A nanobody against a transposase IS200-like protein

This site on a transposase IS200-like domain-containing protein poses a mixed chemical problem. Its helices expose proline, valine and tryptophan, which offer nonpolar surface, while an adjoining loop presents a phenylalanine among polar side chains and backbone groups able to form hydrogen bonds. A nanobody must accommodate both with one face. Nothing here has been tested in an assay: structures and effects on binding alike are model predictions.

Target sequence: MNSQTSKVYLFIHVITCVKNKEPLLTKPVRTVLFAHIKKHATENGINVLSVNGTDDHMHIVVQMMPTQNLAQIMKSIRTDSSAWINDGNFIKSHFEWEEGFAALSVSPSGIKQVLDYLEKQEEHHKTKTLESELEVFQKIQI

Starting nanobody: EVQLVESGGGLVQAGGSLRLSCVASGIGANSDLMAWYRQPPGNERDWVATIFGSDTRYADSVKGRFTVSRDNAKNTLYLQMNSLEPEDTATYYCWDGKNDIWGQGTLVTVSS

Here is the predicted structure of the unmutated complex.
């Protein structure tokens, strides 16, 4: 019985890019990578609600427990996934994530829309660029 | 230098089955990640199926009807296509992830 008595709904939408925006996440590569990321996350107590992306970046939505640290979650996922790809014998290029990531909190009322957005990532990138997706983060000033 | 040669295409009636093969040869023909794509007439190449070790993934349009498998001893990738539909008509291509190379393709025509 390690469950929390508090009711905490913390959803974070994270974007992380392949280093230099190289298009290494082709459909075959990303389908196996995202499955691996979900398995790794589950094995490490990380609640990944959705992961998807295109050739040059990944979107991930996590629901955080109050005892978790976002930087540590993303370090775990990014370090393991890059090592996994590079230790595997399945892509030509050396794979690295770009340093840093973008993250935005998601309200409980907005979570379904964000999850739907991730599900349709390939359709969205027919009309949007990575730069346009990142502009929402650049416009936030506190 | 790695080469991929697809075979097994042909004309089949709707509801029928075909098995495609992709033989990989040459130094470095040992990619853990391989895939099938298809290009319908007048359209772009579409992803069909991926194999990575024992992990297999499928496009929604073929899930439950197509099966990708691999015989490492023969260095051969297979695509078993069952319950074929006219919409499955395409040139089918094998892709090697490690070397980022394609085969020449094999034509599948499904008649109604």
């Amino acid at each position: 019985m390690n469950s929390q008595t508090s009711k905490v709904y913390l959803f974070i939408h994270v974007i992380t890019c392949v280093k230099n925006k190289e298009p290494l996440l082709t459909k075959p590569v990303r389908t196996v990578l995202f499955a691996h990321i979900k398995k790794h996350a589950t094995e490490n107590g990380i609640n990944v609600l959705s992961v998807n992306g295109t050739d040059d970046h990944m979107h991930i939505v996590v629901q955080m427990m109050p005892t978790q640290n976002l930087a540590q979650i993303m370090k775990s996922i990014r370090t393991d996934s890059s090592a996994w790809i590079n230790d595997g014998n399945f892509i030509k290029s050396h794979f690295e994530w770009e340093e840093g990531f973008a993250a935005l909190s998601v309200s409980p009322s907005g979570i379904k829309q964000v999850l739907d957005y991730l599900e349709k990532q390939e359709e969205h990138h027919k009309t949007k660029t990575l730069e346009s997706e990142l502009e929402v983060f650049q416009k936030i000033q506190i | 230098e790695v080469q991929l040669v697809e075979s097994g295409g042909g004309l089949v009636q709707a509801g029928g089955s075909l098995r495609l093969s992709c033989v990989a040869s040459g130094i470095g023909a040992n990619s853990d990640l391989m895939a099938w794509y298809r290009q319908p007439p007048g359209n772009e190449r579409d992803w069909v199926a991926t194999i990575f070790g024992s992990d297999t993934r499928y496009a929604d349009s073929v899930k439950g009807r197509f099966t990708v498998s691999r015989d490492n001893a023969k260095n051969t990738l297979y695509l078993q296509m069952n319950s074929l539909e006219p919409e499955d008509t395409a040139t089918y291509y094998c892709w090697d992830g490690k070397n980022d190379i394609w085969g020449q393709g094999t034509l599948v025509t499904v008649s109604s």

Numbering is sequential along each chain and follows no antibody scheme. In the starting complex, binder residues L33, A35, Y37, W47, T50 and W95 surround target P28, while CDR1 and CDR3 reach the target loop from N89 to K92. Each variant is made from, and compared with, the best design so far, called the reference.

The first variant carries K98Y in CDR3. The lysine lies against target N89 and F90 and hydrogen-bonds to N89, and its backbone pairs with those of F90 and K92. Predicted binding is greatly reduced. The model finds no reliable arrangement for the complex, so the cause is uncertain, but a bulky ring may be unable to follow the target loop as a flexible lysine does.

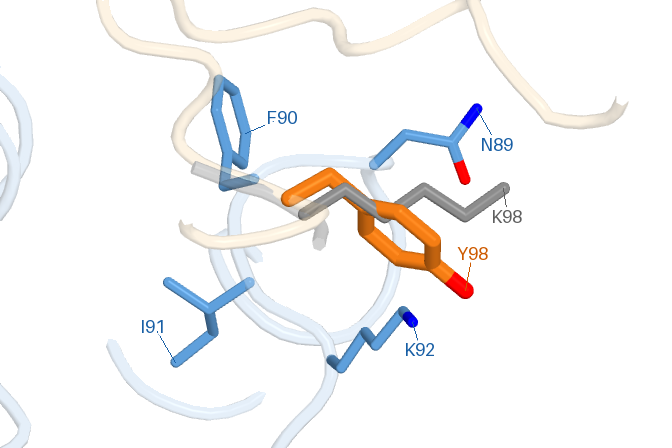
K98Y beside target N89, F90, I91 and K92, with the old side chain in gray, the new one in orange and target residues in blue. In every panel, a dashed line is a polar contact in that particular model; only those that persist from model to model count as bonds in the text.

D32N removes the charge from a CDR1 aspartate that rests on target N89 and hydrogen-bonds to its backbone. The variant ranks about level with the reference and is not kept. The asparagine retains only the bond between backbones, while binder G97 gains one with target K92 and binder N30 loses a bond to target N89. These small changes may cancel.

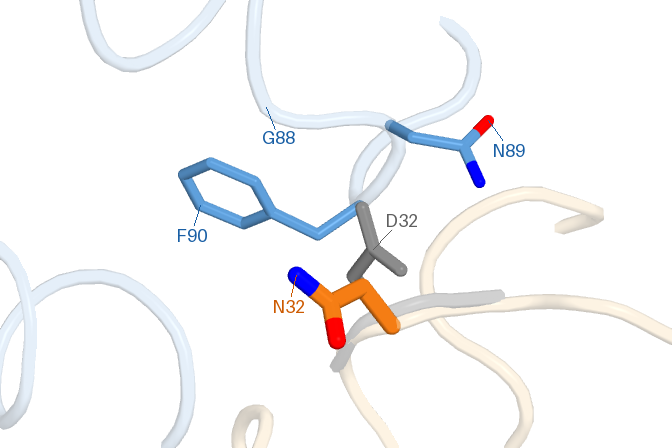
D32N beside target G88, N89 and F90.

In CDR3, N99W replaces an asparagine that only grazes target K92. The substitution is expected to reduce affinity. Tryptophan makes no closer contact, and although binder G97 gains a backbone bond to target K92, binder N30 and D32 lose hydrogen bonds to target N89. The large ring seems to unsettle the interface without burying useful surface.

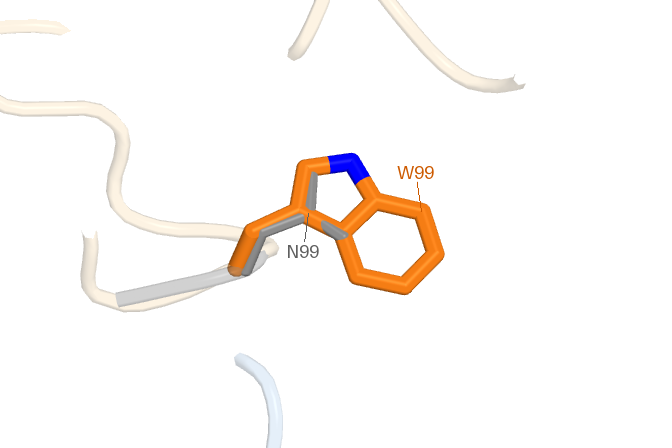
N99W, with no target residue close enough to be drawn.

D55F puts an aromatic ring in CDR2, where the aspartate makes glancing contact with target V32. Predicted binding is essentially unchanged, and the reference stands. The phenylalanine does reach target T31, V32 and A35, but binder N30 loses its bonds to target N89 and binder L33 leaves target V32, which may offset the gain.

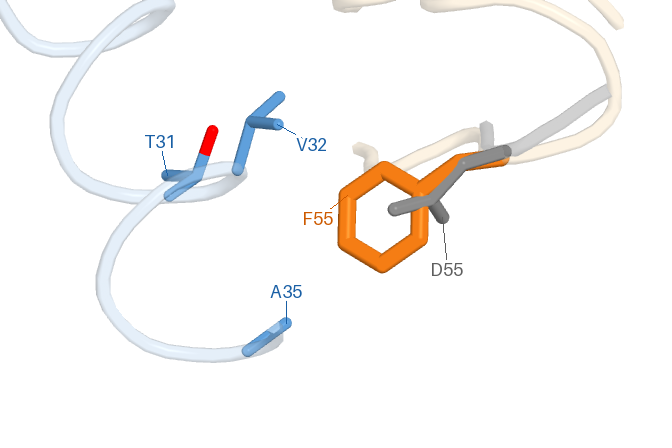
D55F beside target T31, V32 and A35.

A35W enlarges the binder's CDR1 alanine that sits against target P28. This variant ranks far lower, and its complex cannot be modelled with confidence. The likely explanation is steric: a methyl group leaves room for the proline ring, whereas an indole would compete for that space.

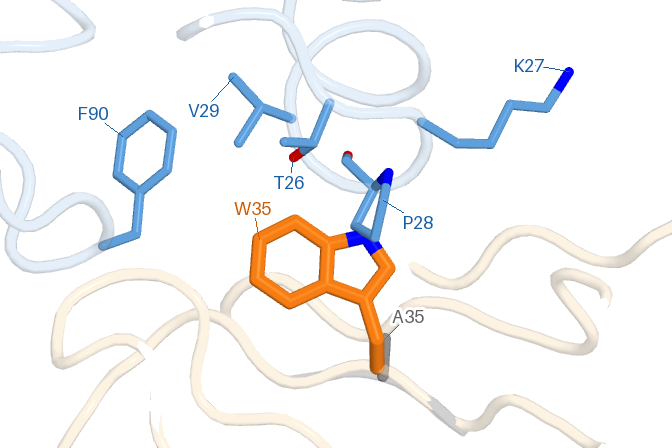
A35W laid onto the earlier design's pose, with target T26, K27, P28, V29 and F90.

Nearby in CDR1, L33F alters a leucine that touches target P28, V29, V32 and F90, bridging helix and loop. The calculation strongly disfavors it. No dependable binding geometry emerges, which suggests that a flat, rigid ring fits this space poorly despite being nonpolar.

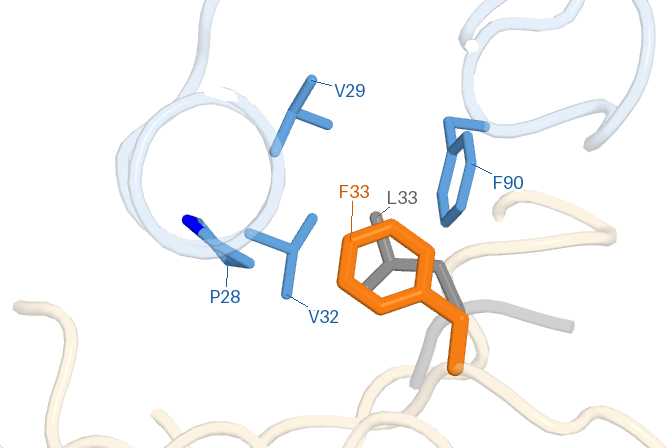
L33F among target P28, V29, V32 and F90.

L33Y exchanges the same bridging leucine for tyrosine. A large loss of affinity is predicted, again without a trustworthy structure. The hydroxyl offers no rescue, consistent with the size and shape of the ring being the obstacle.

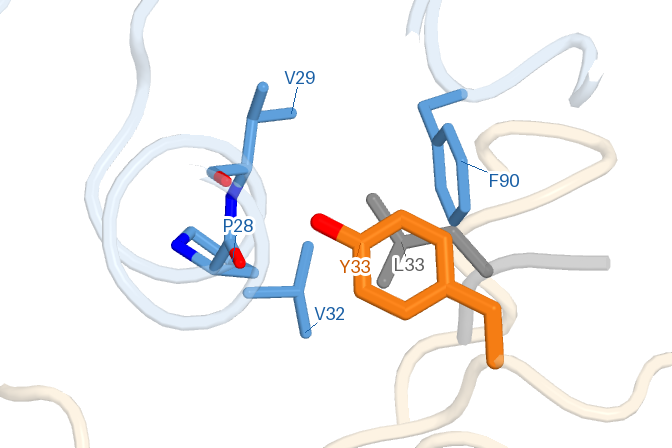
L33Y among target P28, V29, V32 and F90.

G53R adds a long, charged side chain at a CDR2 glycine that has no persistent contact with the target. The variant ranks higher and becomes the reference. Arginine finds no lasting partner either, and binder L33 and W47 lose touch with target V32 and T31, respectively. The contacts do not explain the gain, though replacing glycine might restrict the loop's flexibility.

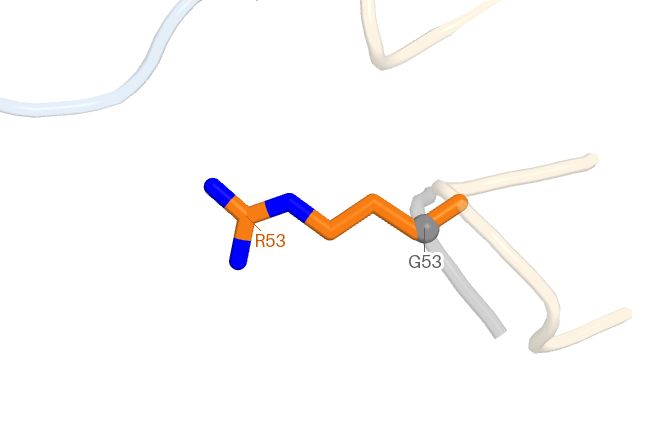
G53R, with no target residue near enough to be shown.

Also in CDR2, R57Y replaces an arginine that leans on target T31. Predicted binding is improved, and the substitution joins G53R in the reference. Tyrosine covers both T31 and V32 of the target, with no contact lost elsewhere. Its ring probably suits the methyl groups on this helix better than a mobile, charged chain does.

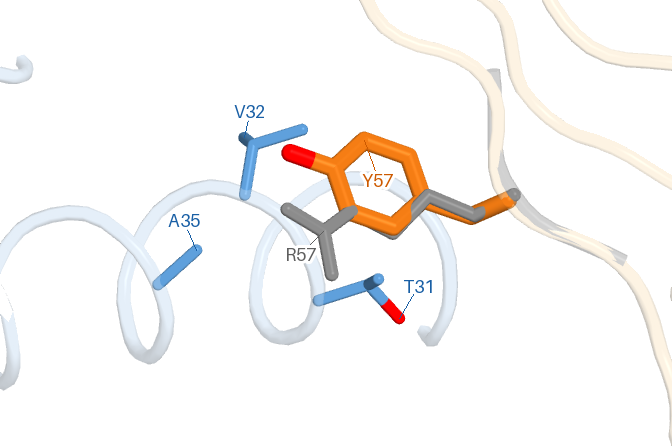
R57Y beside target T31, V32 and A35.

G28N changes a CDR1 glycine that does not regularly meet the target. The ranking hardly moves, and glycine is retained. The asparagine also stays out of contact, so replacing a loop glycine is evidently no general route to improvement.

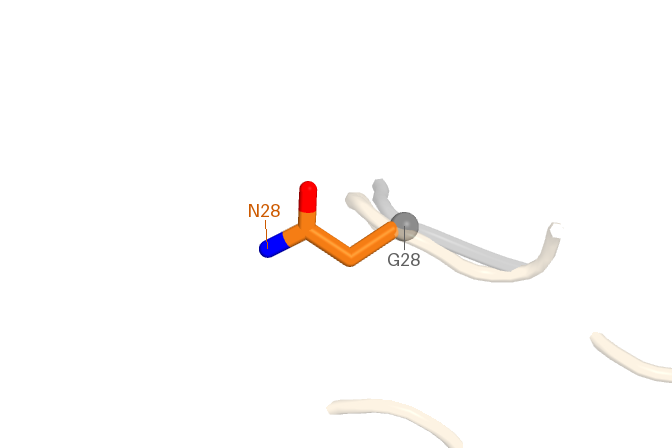
G28N, with no target residue within drawing range.

L33F is now made in the background of R53 and Y57, where the binder's leucine contacts target P28, V29 and F90. Predicted binding falls sharply. The nanobody shifts, the phenylalanine touches only target F90, and binder A35 and W47 both leave target P28. New contacts form farther along the helix, but the ring appears to pry the binder away from the proline.

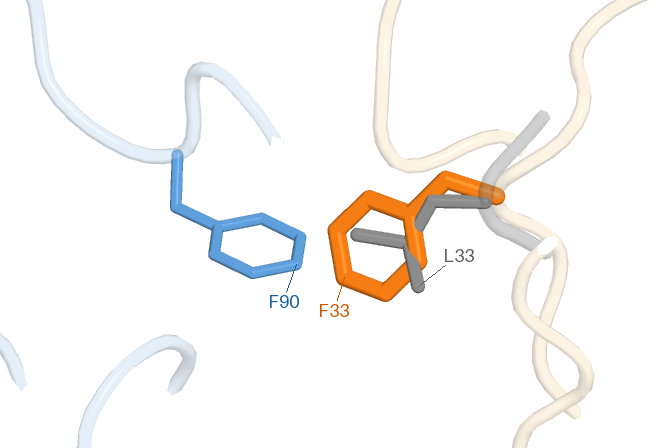
L33F with target F90, the old binder laid onto the new pose.

L33I swaps that leucine, with the same target neighbours, for its isomer. The calculation has no clear preference, so leucine stays. Isoleucine preserves the contacts and adds target V32. Taken with the aromatic variants, this suggests that the position accepts different branching provided the side chain remains aliphatic and similar in size.

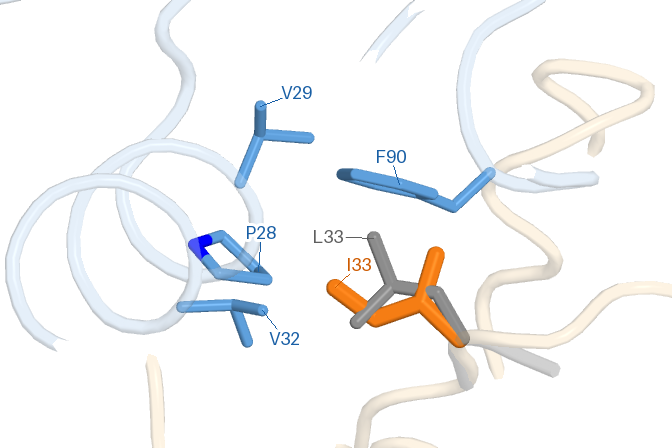
L33I among target P28, V29, V32 and F90.

F52L trims the CDR2 phenylalanine lying against target V32, W84 and F90. The change is expected to enhance affinity and is carried into the reference. Leucine reaches the same residues, while binder D32 and R53 now meet target F90 and binder Y57 extends to target A35. Binder L33 and K98 give up packing against target P28 and N89, respectively. The smaller side chain plausibly lets its neighbours settle closer.

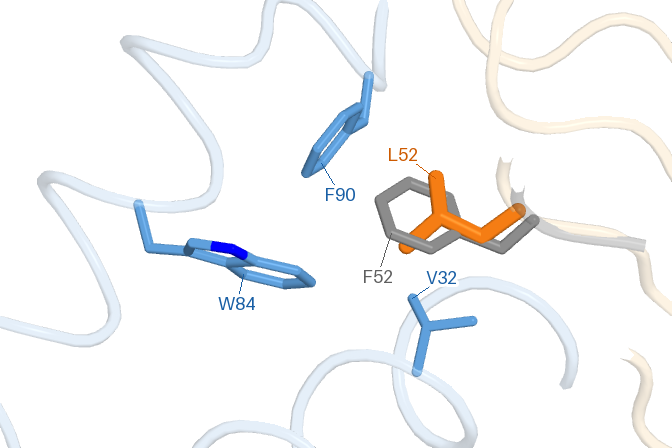
F52L against target V32, W84 and F90.

L52T places a shorter, more polar residue at this same patch. It ranks lower, and leucine remains. Threonine holds target V32 but reaches neither W84 nor F90, and binder R53 also leaves target F90. CDR1 gains hydrogen bonds to the backbone of target N89, which apparently cannot repay the lost nonpolar contact.

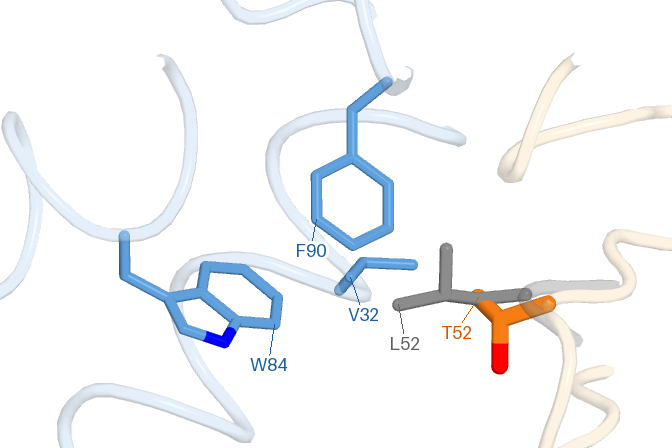
L52T beside target V32, W84 and F90.

A35L introduces a branched aliphatic chain in place of the binder alanine facing target P28. It is strongly disfavored by the calculation. Leucine still touches the proline, but the nanobody moves and its framework residues Y37 and W47 lose that contact, even as CDR1 gains bonds to target N89. As with tryptophan, the added bulk probably fills the hollow that receives the proline.

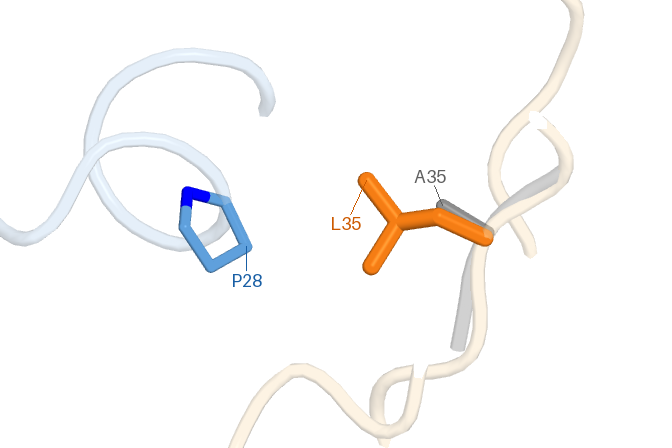
A35L with target P28, the old binder laid onto the new pose.

The best design overall carries G53R, R57Y and F52L. It ranks far higher than the starting nanobody, and its interface is predicted with confidence.

Final nanobody: EVQLVESGGGLVQAGGSLRLSCVASGIGANSDLMAWYRQPPGNERDWVATILRSDTYYADSVKGRFTVSRDNAKNTLYLQMNSLEPEDTATYYCWDGKNDIWGQGTLVTVSS

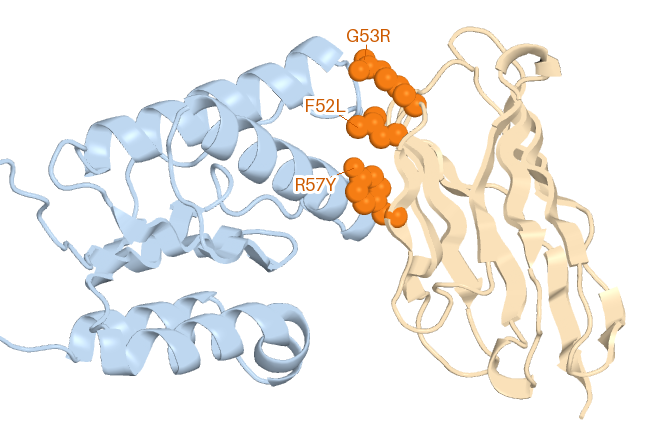
The whole final complex, with the target in pale blue, the binder in pale orange and the side chains changed by F52L, G53R and R57Y as orange spheres.

The predictions favor a binder that cradles target P28 with Y37, W47, T50 and W95 around a small alanine at position 35. Beside this hollow they favor medium aliphatic side chains: leucine or isoleucine at binder position 33 for target V29, V32 and F90, and leucine at 52 for target V32, W84 and F90. Tyrosine at binder position 57 suits the target helix at T31, V32 and A35, and arginine is preferred to glycine at binder position 53 for reasons that remain unclear. In CDR3, G97 and K98 pair with the target backbone at F90 and K92.

The changes to avoid, according to the model, are extra bulk at binder position 35, aromatic rings at 33, tyrosine at 98, tryptophan at 99 and a short polar residue at 52. Across this site, predicted affinity appears to depend more on side chains sized to let their neighbours stay seated than on added contact at any single position.